# Shaping a minibinder against a Methylosinus beta helix

The starting design is a helical minibinder of 94 residues. It lies against a right-handed beta helix domain-containing protein from Methylosinus, of which the sequence shown may be one domain.

Target: MVVNSGLDSRHSAVHLDGGNCAYVQGAIHRCVGNGVMLDSTYGKLTNCLVQVNARDCMRGVALIGNPVSQPSNICVSKSTFVDNEIGVMISNAHGAFVVDSHIEGSRECGVLFQGKVGGYDSFVANCSFARNVVDVNQLHQSRNNFLIDNELESA

Starting design: SKPPSISEYIAKLFEAFNNGEITREEFEEAMEKLLKRVLKEKYSEEDVREIEKLKAELKVAEAEYLETGDPEIEKELIRLRNKLFEVYRRPKPN

Folding the sequences together gives this model.
Amino acid sequence: MVVNSGLDSRHSAVHLDGGNCAYVQGAIHRCVGNGVMLDSTYGKLTNCLVQVNARDCMRGVALIGNPVSQPSNICVSKSTFVDNEIGVMISNAHGAFVVDSHIEGSRECGVLFQGKVGGYDSFVANCSFARNVVDVNQLHQSRNNFLIDNELESA
Amino acid sequence: SKPPSISEYIAKLFEAFNNGEITREEFEEAMEKLLKRVLKEKYSEEDVREIEKLKAELKVAEAEYLETGDPEIEKELIRLRNKLFEVYRRPKPN
């Protein structure tokens, strides 16, 4: 089980480091780093649900893996991301589901797929985007991702 | 009468699992079936079978690597993922 506030109220709030079946819920403001860090670098992290309101963070939610260990089956739903540098970062991860959420005011991008093996087998579905520098950006080796029924900012 | 959207279905599966309404095995099976259905719209039946076979092999190899740290298993993981990504490069034509 994970708490919705950072170790220091001005820094990152939640760090999951390996494991299975976690639920993260809450409001996260002004984290210098990540609001929620879902990390498989030192142990596989799977089957997690994240429902947060993240504002003014470097990254609202960050999924972080490497070529041999990747977070998988991670759902971000019913969440809001406002004025972060990156709303949701998917870095060397697969089976990431960003659904039913609102991403607004991102200074770099709303959802970013990156890393040496990228993001893959992932969905961004039924999300609304507004005033992001880029709504969704897929870098490098990202493969087999589905962008479905999203509402992008109109001019 | 209207079936749930894919996003609604995904969210409900994760919530049901988090609430203890379904087991881990039931949740993982449901997610696998959902993804297989999505893949069938994008890839040939033969390639869907290959994707599933490679994902199963990857799952076994990942578990062995987590337990042993064996660099030969690390090489196998990289090889299997490269094979998977080759299949992802050949979707059905529209």

All structures and binding outcomes here are computer predictions, not measurements.

Binder helices 1 and 2 cover the target's strands, with I10, F14 and M31 gathered around target F97, and I6, L35 and V38 around target F123. Helices 3 and 4 reach the target's loops. Each variant is built on the working design, the best so far, and compared with it.

## Variant 1

Q: What does F27→R + E74→K do?

A: It is expected to reduce affinity greatly, and no reliable pose emerges. Binder F27 rests against target N47, and binder E74 against target V68. Both become positively charged, but their separate effects are unknown.

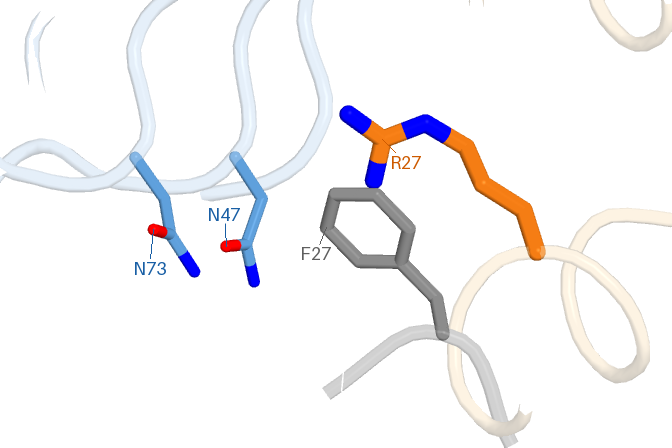
F27→R laid onto the earlier pose near target N47 and N73, with the old side chain gray, the new one orange and target residues blue. These views use one predicted model apiece and draw its polar contacts as dashes; the description keeps to bonds found in a majority of the models.

## Variant 2

Q: How does I10→V + F14→Y + E74→R fare?

A: It is far inferior by the score, with its placement uncertain. Binder I10 and F14 both meet target F97, and F14 also lies against C75. Tyrosine's hydroxyl may suit that snug site poorly, though the shorter valine or the charge reversal at 74 could contribute.

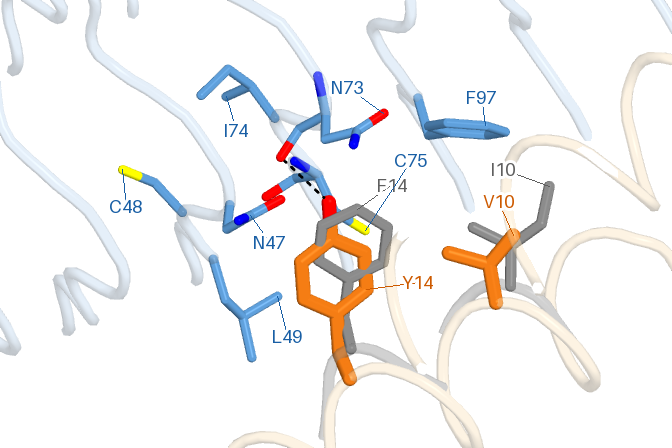
F14→Y and I10→V near target N73, C75 and F97.

## Variant 3

Q: What follows from E8→N + E15→S + V38→L?

A: This variant is expected to be a weaker binder. Serine loses binder E15's hydrogen bond to target Q51 and salt bridge to target K78, a plausible cause. Leucine keeps V38's contacts with target F123 and F146, and position 8 still only grazes the target.

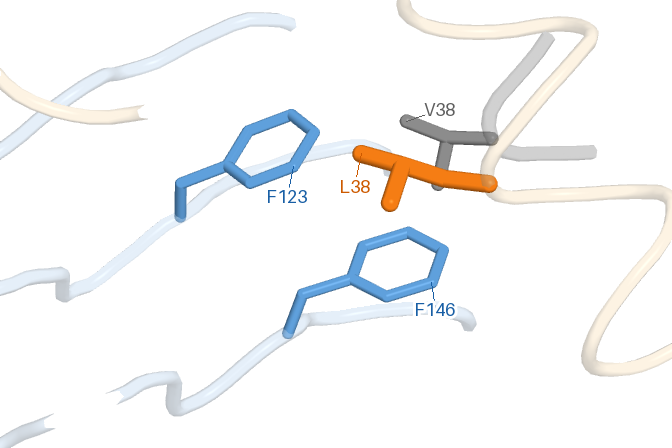
V38→L beside target F123 and F146.

## Variant 4

Q: What about F17→S + Y43→H + Y88→Q?

A: A much weaker binder is expected, with no dependable pose. In the working design, F17 covers target C21 and N47, Y43 hydrogen-bonds to target N144, and Y88 to target D121. Replacing these large rings together probably sacrifices too much contact surface.

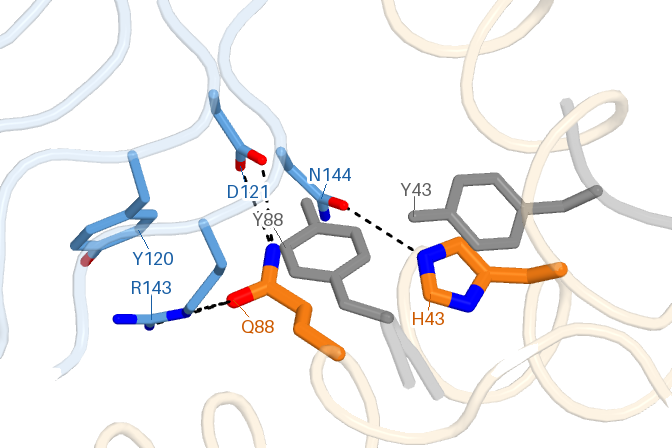
Y88→Q and Y43→H near target D121, R143 and N144.

## Variant 5

Q: How does R24→M + E74→N + Y88→R compare?

A: By the score it is far inferior, and its position is unresolved. Binder R24 is peripheral, while E74 touches target V68 and Y88 lies against target R143. Arginine at 88 could repel R143, though this combination cannot establish that.

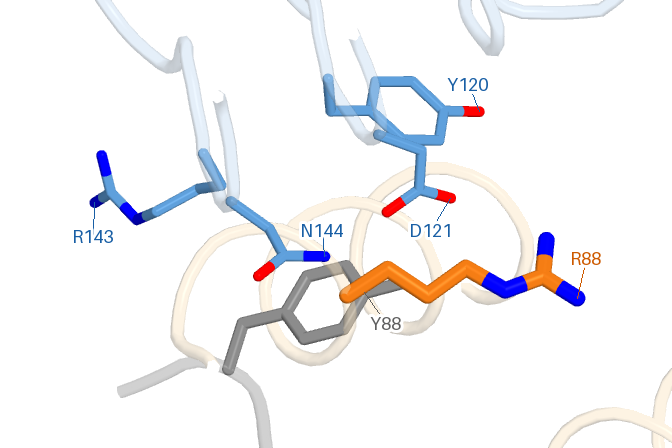
Y88→R laid onto the earlier pose near target D121 and R143.

## Variant 6

Q: What is the effect of S7→G + A11→T?

A: The pair is expected to enhance affinity, and it becomes the working design. Binder A11 scarcely reaches the target, whereas threonine hydrogen-bonds to target S77 and D100 and nestles against K78. Glycine gives up S7's bond to D100, but its backbone bonds to target N126. The helix may sit closer, since binder I10 now also reaches target F123.

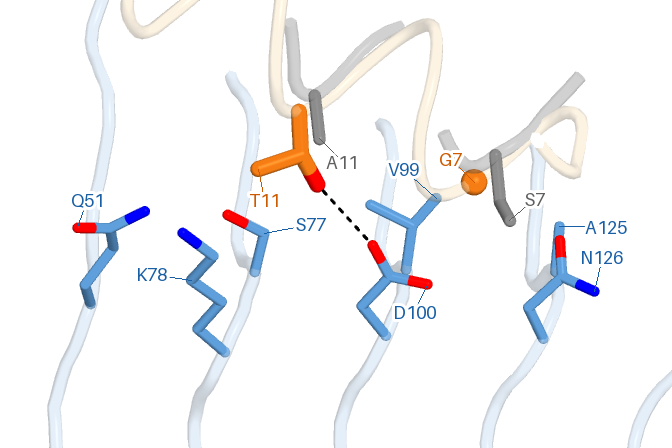
A11→T and S7→G near target S77, K78, D100 and N126.

## Variant 7

Q: What happens with F17→W + K55→E + L66→M?

A: Predicted affinity falls sharply, and no trustworthy pose results. Binder K55 forms a salt bridge with target D121, which glutamate would likely repel. A bulkier ring beside target C21, or methionine beside target K44, may also matter.

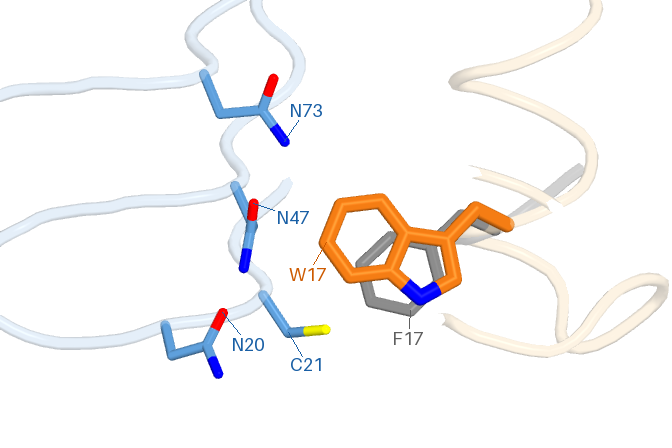
F17→W near target C21 and N47.

## Variant 8

Q: Where does I10→Q + R81→E lead?

A: It is expected to be a far weaker binder, without a settled pose. Glutamine brings a polar group to binder I10's place against target F97 and F123. Glutamate cannot donate binder R81's hydrogen bond to the backbone of target P67. Either could be costly.

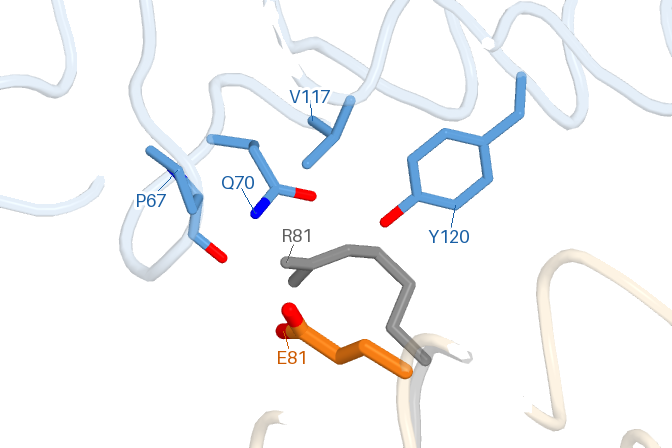
R81→E laid onto the earlier pose near target P67, V117 and Y120.

## Variant 9

Q: What comes of E8→P + F14→W + E74→N?

A: The variant is inferior by the score, and it binds in a different modelled pose. Tryptophan keeps most of F14's neighbours and hydrogen-bonds to target N73, but its bulk may displace the helix. Proline removes binder E8's backbone bond to target D100, and position 74 loses target V68.

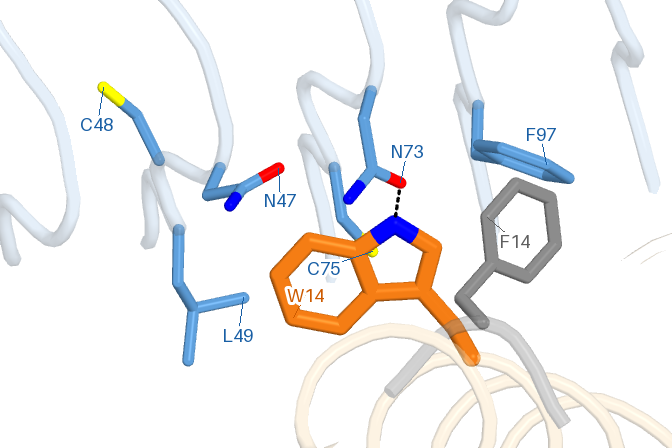
F14→W near target N73, C75 and F97, with the old binder laid onto the new pose.

## Variant 10

Q: What does N18→F + L35→Y + L66→A bring?

A: A stronger binder is expected, and these mutations join G7 and T11 in the working design. Binder N18 only skims the target by this stage, while phenylalanine spreads across target C21, A22, Y23, N47, C48 and L49. Tyrosine keeps L35's contact with target F123, adds F97 and hydrogen-bonds to the D121 backbone. Together the rings probably outweigh alanine's reduced contact with target K44.

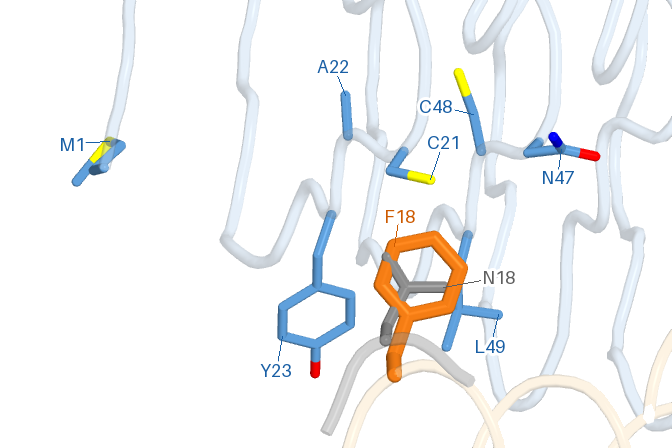
N18→F beside target C21, Y23 and L49.

## Variant 11

Q: How does I10→V + A16→Q + K55→R turn out?

A: It is about level by the score and is not kept. Valine holds target F97 but loses V99 and F123, arginine preserves the salt bridge to target D121, and position 16 stays off the interface. This suggests I10→V alone does not explain variant 2.

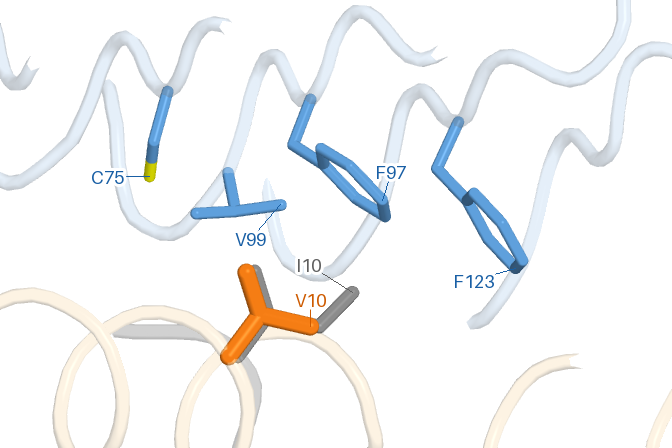
I10→V near target F97, V99 and F123.

## Variant 12

Q: And S5→T + K55→R?

A: Expected affinity is essentially unchanged, so the working design stands. Threonine, like serine, just brushes target N126 and D149. Arginine again pairs with target D121, suggesting that either positive residue serves at 55.

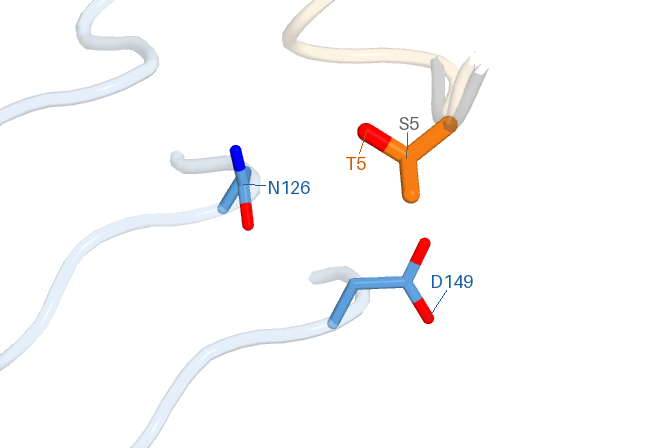
S5→T near target N126 and D149.

## Variant 13

Q: What results from A66→D + Y88→F?

A: A comparable binder is expected, and neither mutation is retained. Aspartate gains a hydrogen bond to the backbone of target K44. Phenylalanine loses Y88's bonds to target D121 and N144 but stays against R143 and N144. The ring may matter more than the hydroxyl, or the mutations may offset each other.

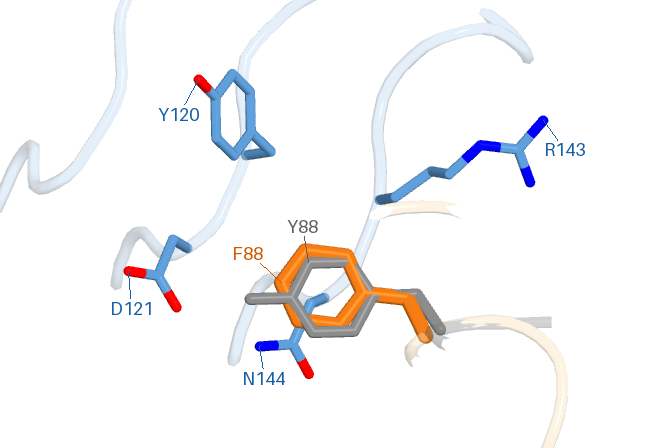
Y88→F near target D121, R143 and N144.

## Variant 14

Q: How does T11→W + F27→Y + V38→F perform?

A: The score is about even, and the working design stays. Tryptophan keeps T11's bond to target D100 and adds V99, tyrosine bonds to target N73, and phenylalanine extends to target I148. Losses elsewhere, including binder E8's backbone bond to D100, may cancel these gains.

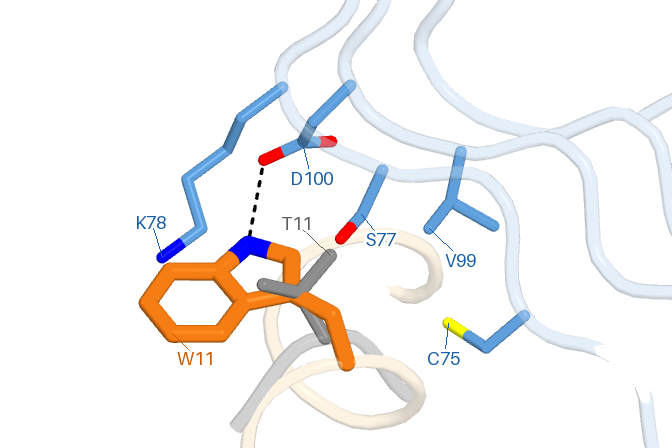
T11→W near target S77, K78, V99 and D100.

## Variant 15

Q: What does F27→L + Y35→L + Y88→R do?

A: It is expected to reduce affinity greatly. L27 settles against target N47, but L35 lacks tyrosine's bond to the target D121 backbone. R88 shifts toward target Y120, leaving D121 and R143, and binder Y43 loses its bond to target N144. Disruption around this loop is a likely cause.

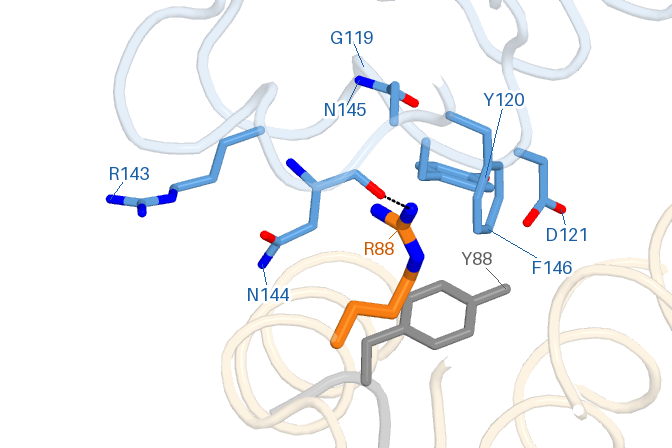
Y88→R near target Y120, D121, R143 and N144.

## The final design

The best design overall is variant 10, carrying S7→G + A11→T + N18→F + L35→Y + L66→A. It is far superior to the start by the score, with a confidently predicted interface.

Final design: SKPPSIGEYITKLFEAFFNGEITREEFEEAMEKLYKRVLKEKYSEEDVREIEKLKAELKVAEAEYAETGDPEIEKELIRLRNKLFEVYRRPKPN

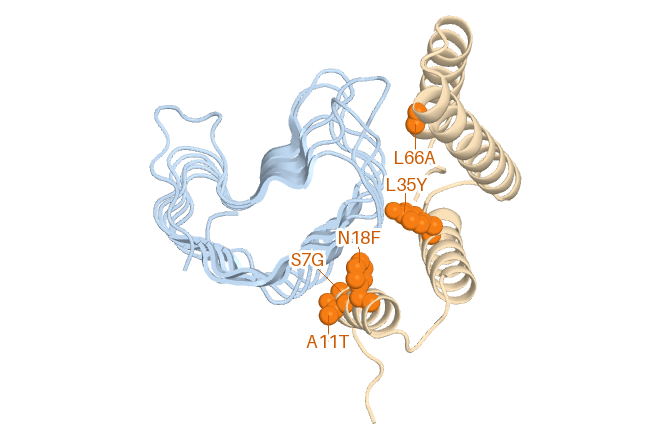
The final complex, with the target pale blue, the binder pale orange and side chains that differ from the start as orange spheres.

## What this target wants

On the strands, the predictions favor hydrophobic coverage: binder I10, F14 and M31 around target F97, F18 across target Y23 and L49, and Y35 and V38 against target F123. Polar partners border this patch, with binder T11 bonding to target D100 and binder E15 to target Q51 and K78.

At the loops, they favor lysine or arginine at binder 55 for target D121, binder R81 for the target P67 backbone, and aromatic rings at binder 43 and 88 around target N144.

Because mutations come in groups, the cautions are inferences. The predictions argue against acids at 55 or 81, glutamine at 10, larger rings at 14, serine at 15, and arginine or glutamine at 88. Every variant replacing F17 or E74 also scores lower, while extra bulk at 11, 27 and 38 together brings no predicted gain.